Nanobody designs against TusB

The target was the tRNA 5-methylaminomethyl-2-thiouridine synthase TusB from Pseudohongiella nitratireducens.

Target sequence: MTTLHMIASSAHSRDGMADCLALLSPGDGVVLMEEGVLALSRPGLEILQLLAEKLGTSDALYYMQDDLLARGLSAPPDWQGIDMNRLVELHCQHDKSLTWY

Starting nanobody, numbered sequentially along the chain: QVQLQESGGGLVQAGGSLRLSCAASGHTSSIHLMGWFRQAPGKEREFVGAILWSGGVTSYADSVKDRFTISRDNAKNTVYLEMNNLKPEDTAVYYCAAKPEIRLGHVIVFPLHYWGQGTQVTVSS

The two are predicted to dock like this:
Amino acid sequence: MTTLHMIASSAHSRDGMADCLALLSPGDGVVLMEEGVLALSRPGLEILQLLAEKLGTSDALYYMQDDLLARGLSAPPDWQGIDMNRLVELHCQHDKSLTWY
Amino acid sequence: QVQLQESGGGLVQAGGSLRLSCAASGHTSSIHLMGWFRQAPGKEREFVGAILWSGGVTSYADSVKDRFTISRDNAKNTVYLEMNNLKPEDTAVYYCAAKPEIRLGHVIVFPLHYWGQGTQVTVSS
């Protein structure tokens, strides 16, 4: 059973990001959206590194492209920018999804 | 609970068209998205396409892009899969699936898909 974790709150929100990290398993995916994309303004942020380590890959780390651009941010190259069509596909590729807000 | 019922499957010649329907009943106001999956004999179930219940955003697998279209009739709580230019490799049992939205405080859960029983599509040459 795999889970898509959608993080819609600030990267500095300890409840949502810490809860996501605690539940994260290999085969899961992570999508930053809305204010959650602010985590990418600090690419050295420790929680981002821990997500990648727990997944064992960066290929399942995503952000909503429009949310990032609306905030004038740039993303590190190892995170995947996606649109709503790709988000719908990711929803269907995982057995459940969680939104942290 | 949500119950899903597919219809519209059948036998069609290559190059032909079919329209599948998936009628949702029960607690349908909880539905977040609905989609179509298919399973050919001896293969794993694969994603075909899906539509968000609110706003109507669609997504499709690459193998069916530009040939299949998903639409929705809000009044009937029904999703359609229009399949055009069908090929023998499209032969499969087609399943409708849905993800509901469940709000639990400050987390939203979209748990395991509800599934229909499937409808057979057979494309002959």
């Amino acid at each position: 059973m795999t889970t898509l974790h959608m993080i819609a709150s600030s990267a500095h929100s300890r409840d949502g990001m810490a809860d996501c990290l605690a539940l994260l398993s290999p085969g899961d995916g992570v999508v930053l959206m809305e204010e959650g994309v602010l985590a990418l303004s600090r690419p050295g942020l420790e929680i981002l590194q821990l997500l990648a380590e727990k997944l064992g890959t960066s290929d399942a780390l995503y952000y909503m492209q429009d949310d990032l651009l609306a905030r004038g941010l740039s993303a590190p190259p190892d995170w995947q920018g996606i649109d709503m069509n790709r988000l719908v596909e990711l929803h269907c590729q995982h057995d459940k999804s969680l939104t942290w807000y | 609970q949500v119950q899903l019922q597919e219809s519209g499957g059948g036998l069609v010649q290559a190059g032909g068209s079919l329209r599948l329907s998936c009628a949702a009943s029960g607690h349908t106001s909880s539905i977040h998205l609905m989609g179509w999956f298919r399973q050919a004999p001896g293969k794993e179930r694969e994603f075909v396409g899906a539509i968000l219940w609110s706003g109507g955003v669609t997504s499709y697998a690459d193998s069916v892009k530009d040939r299949f279209t998903i639409s929705r009739d809000n009044a009937k709580n029904t999703v359609y899969l229009e399949m055009n230019n069908l090929k023998p490799e499209d032969t499969a049992v087609y399943y409708c699936a849905a993800k509901p939205e469940i709000r639990l405080g400050h987390v939203i859960v979209f748990p395991l898909h509800y599934w229909g029983q499937g409808t057979q599509v057979t494309v002959s040459s």

All structures and binding outcomes described here were predicted by computation, and none was measured in an assay.

The first design combined L33G in CDR1 with V107S and V109A in CDR3, and it ranked far worse than the starting nanobody, which remained the baseline. Binder L33 had rested against the target's helical H91 and C92, while V107 and V109 had covered target strand residues W100 and L98, respectively. The variant could not be placed reliably on the target. Each swap removed nonpolar surface, a likely cause, though their effects could not be separated.

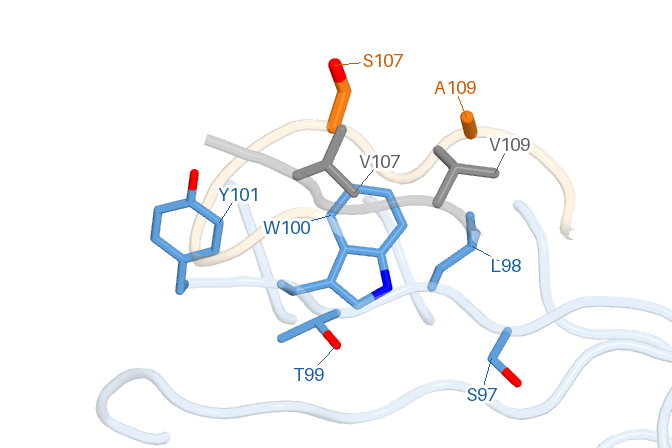
V107S and V109A, laid onto the baseline pose near target L98 and W100, with old side chains in gray, new ones in orange and target residues in blue. Only one of the repeated predictions is pictured each time, with dashes for its possible hydrogen bonds; only those that persist from model to model count as bonds in the text.

The CDR3 swaps I108V, F110P and P111L were together predicted to destabilize the complex greatly. In the baseline, binder I108 and F110 formed backbone hydrogen bonds with target T99 and S97, like a neighboring strand, and the F110 ring lay against target M6, H91 and S97. Binder P111 only grazed the target. No dependable pose emerged, but proline lacks both an aromatic ring and a backbone NH, which made F110P a reasonable suspect.

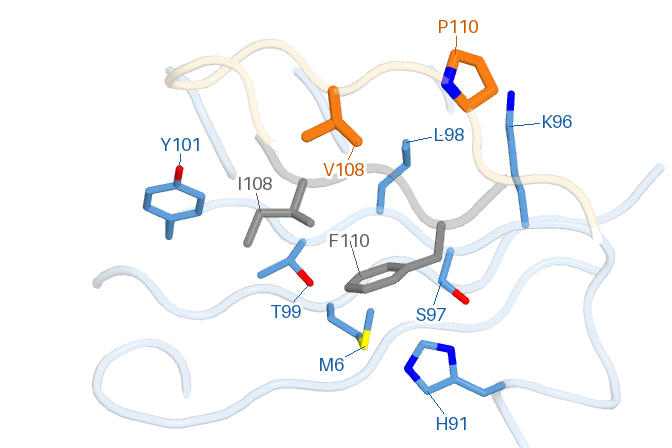
F110P and I108V, laid onto the baseline pose beside target M6, H91, S97, T99 and Y101.

With P111D and L112Q, the nanobody ranked far worse and its placement was uncertain. Binder P111 had made only slight contact with target D95 and K96, and L112 had bonded to D95 through the backbone, as glutamine also could. Those contacts did not explain so large a loss, although removing the proline may have loosened CDR3.

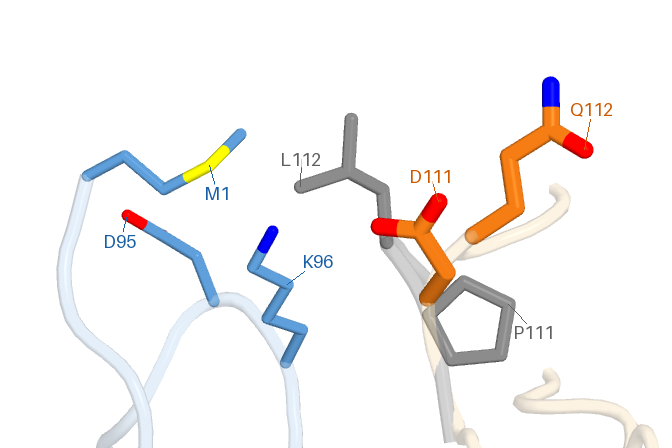
P111D and L112Q near target M1, D95 and K96.

A design carrying S59Y in CDR2 with F110H and P111L also ranked far worse. Binder S59 had sat close against N85, V88 and E89 of the target helix, hydrogen bonding to the N85 backbone. Tyrosine may have been too large there, and histidine at 110 offered a smaller, more polar ring to target M6 and H91. Without a trustworthy model of the complex, both explanations stayed tentative.

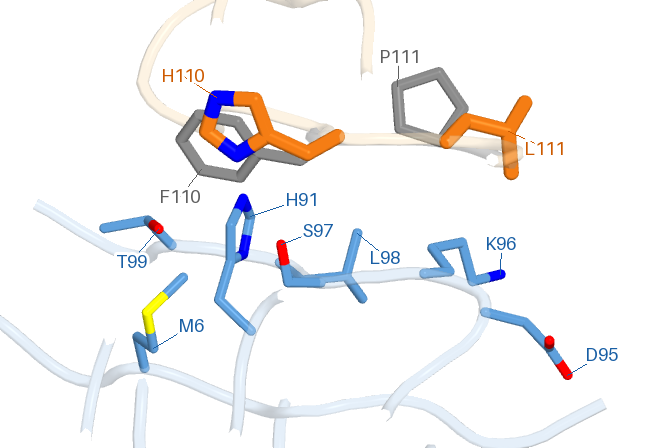
F110H and P111L beside target M6, H91, D95, K96 and S97.

Swapping in L52D, G105D and L112R left the ranking about level, and the baseline was kept. In CDR2, D52 gave up the leucine's contact with target V88. Binder D105 and R112 merely brushed the target, losing backbone hydrogen bonds to its Y101 and D95. Elsewhere, binder L104 gained a backbone bond to target Y101, and binder K99 and I108 gained packing, while T58 and K99 lost hydrogen bonds. The gains may have offset the losses, and none of the replaced side chains appeared indispensable.

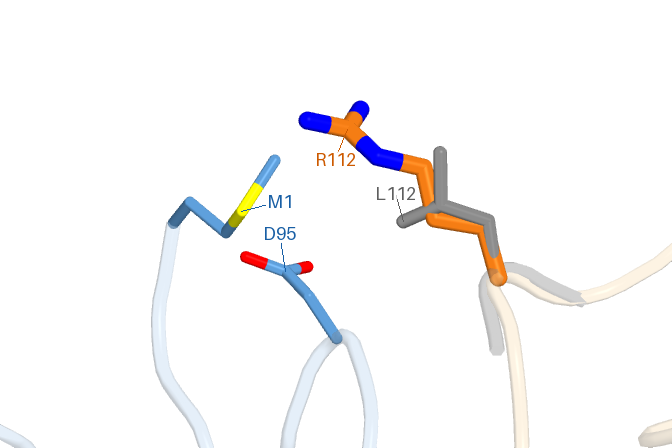
L112R next to target M1 and D95.

Pairing L33V with H106I was predicted to destabilize the complex severely, leaving no well-defined binding mode. The shorter valine may have failed to reach target H91 and C92 as leucine had. Binder H106 had paired with target Y101 through its backbone, and a beta-branched isoleucine could have disfavored the loop shape needed for that bond. Either swap might have been responsible.

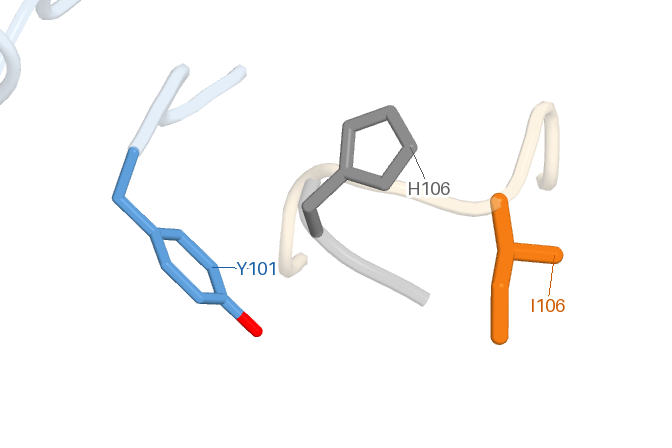
H106I, laid onto the baseline pose by target Y101.

The design with F110L and L112Y ranked far worse and could not be positioned with confidence. Leucine kept position 110 hydrophobic but removed the flat ring that had met target M6, H91 and S97, so shape may have mattered as well as greasiness. A bulky tyrosine at 112, where the binder backbone had bonded to target D95, was another possible cause.

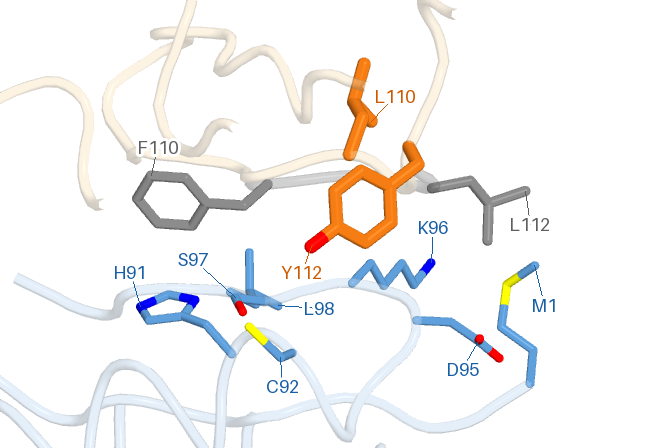
F110L and L112Y among target M1, H91, D95 and S97.

R103D and H106G, both in CDR3, were predicted to stabilize the complex, and this design became the baseline. Where R103 had hardly reached target Y101, D103 packed against it and formed a hydrogen bond. G106 kept the backbone pairing with Y101 and added further backbone bonding to it. Glycine's flexibility plausibly let the loop close around the target's C-terminal residue, though neither swap was tested alone. Binder H32 also gained packing and a hydrogen bond at target H91, while binder K99 came to rest on H91 but lost its bonds to the target backbone at H91 and H94.

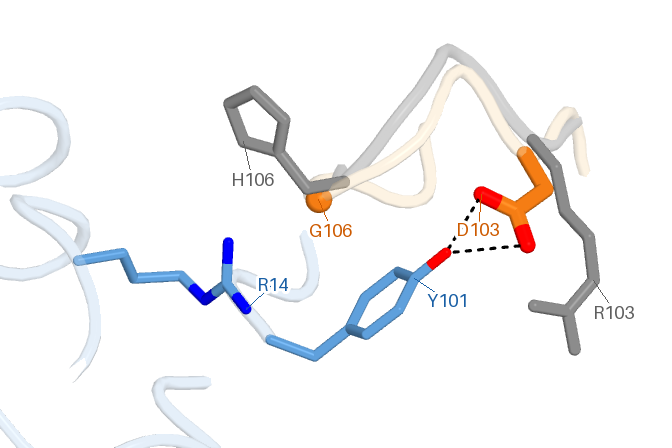
R103D and H106G with target R14 and Y101.

Against this new baseline, S59D, D103I and G105R ranked far worse. The model gave no reliable pose, but isoleucine could not have made the side-chain hydrogen bond available to D103 at target Y101. Aspartate at 59 would also have brought a negative charge near target E89, and arginine would have added bulk where G105 had only skimmed Y101. Any of these could have contributed.

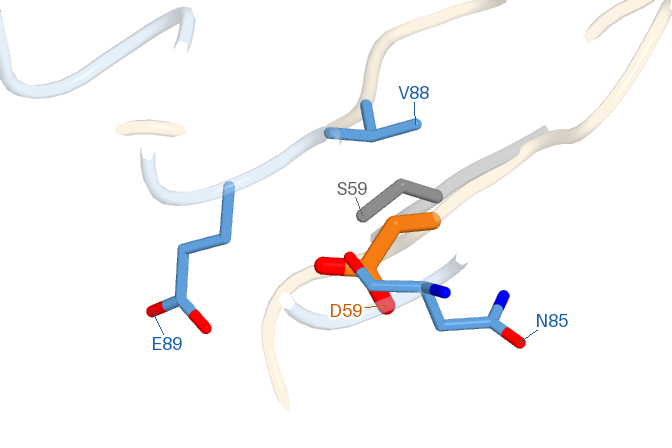
S59D facing target N85, V88 and E89.

A large predicted destabilization followed the swaps I108V, P111G and L112D. Binder I108 had leaned on target Y101, and in this baseline L112 lay against target M1 and D95. The new contacts could not be established. Glycine in place of proline may have made the loop too mobile, and the short aspartate may have held its charge too close to target D95.

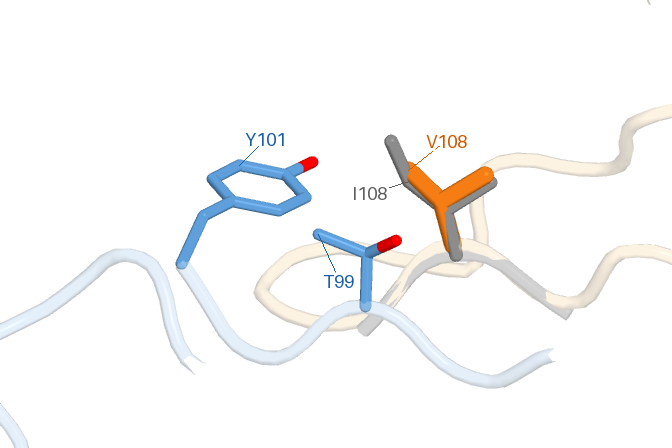
I108V alongside target T99 and Y101.

Combining V109P with F110H gave a design that ranked far worse, with no settled position on the target. Binder V109 had covered target L98, between the residues whose backbones paired with target T99 and S97. Proline could have distorted that extended stretch, while histidine again put a polar ring where phenylalanine had met target M6 and H91.

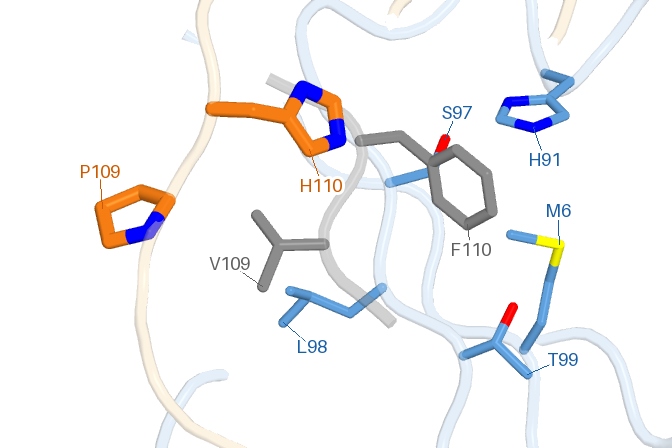
V109P and F110H, laid onto the baseline pose near target M6, H91, S97 and L98.

L52F, G106N and I108V were predicted to destabilize the complex strongly. Here a pose was obtained, and F52 reached beyond target V88 to M84, L87 and H91. V108 kept the isoleucine's partners, but N106 retained only the backbone pairing with target Y101, without glycine's additional bonding. Binder H32 and K99 lost their contacts with target H91, even as V57 and S59 gained packing on the helix. The larger F52 may have displaced its neighbors from H91, so its wider reach was not necessarily useful.

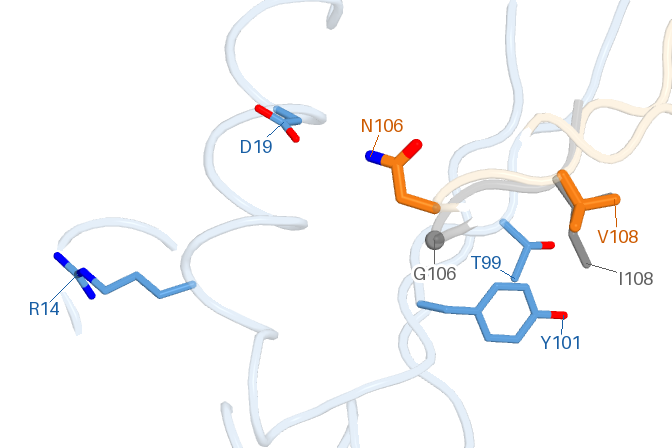
G106N and I108V with target R14, D19, T99 and Y101.

The design containing I108V and L112M ranked worse. V108 still paired with target T99 and touched Y101, M112 met target M1 and D95 as leucine had, and binder V57 picked up contact with target N85. The contacts offered no clear explanation, although valine's smaller surface may have made for a looser fit.

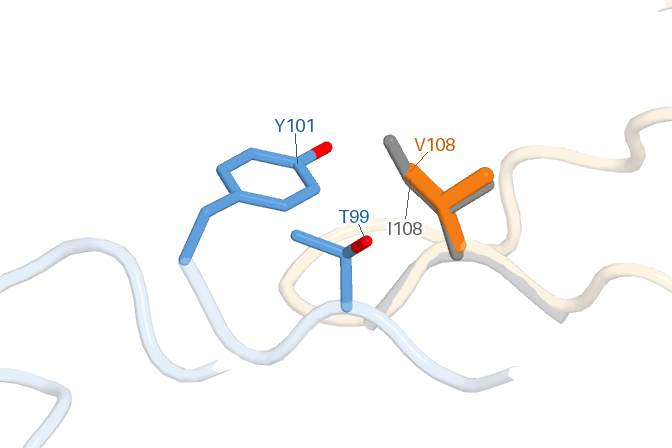
I108V against target T99 and Y101.

With I108V, F110Y and L112E, the nanobody ranked better, and all three swaps entered the baseline. Y110 preserved the ring's packing on target M6, H91 and S97 and the backbone pairing with S97, consistent with a preference for a six-membered aromatic ring. E112 stayed on target M1 but left D95, and binder H113 gained a hydrogen bond to the backbone of target C92. Since V108 kept the same partners and had also appeared in poorer designs, the gain more likely came from F110Y, L112E or their combination.

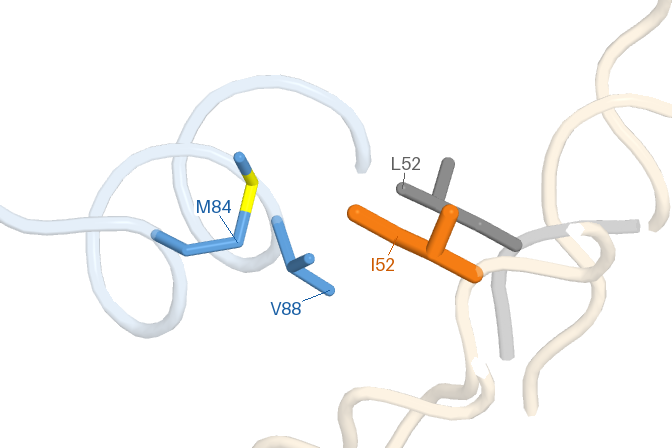
L52I beside target M84 and V88.



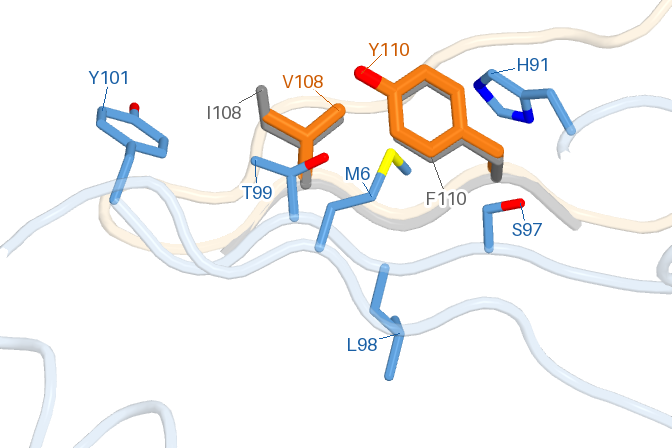

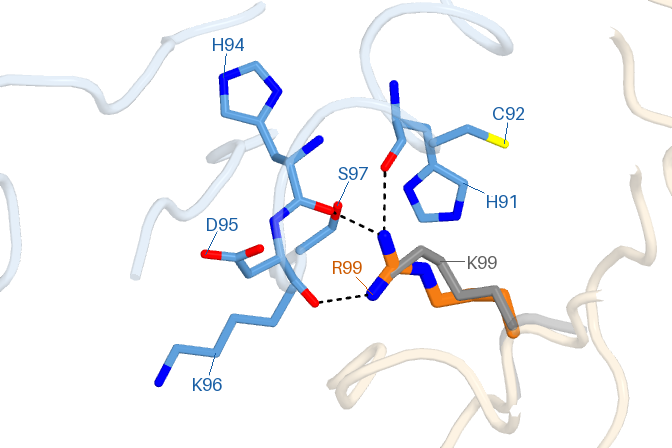



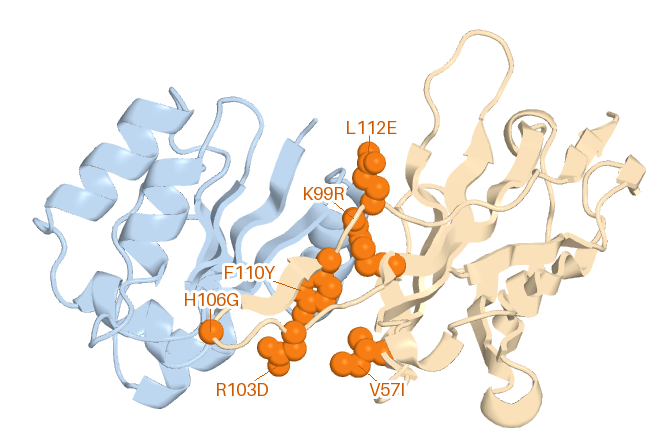

QVQLQESGGGLVQAGGSLRLSCAASGHTSSIHLMGWFRQAPGKEREFVGAILWSGGITSYADSVKDRFTISRDNAKNTVYLEMNNLKPEDTAVYYCAARPEIDLGGVIVYPEHYWGQGTQVTVSS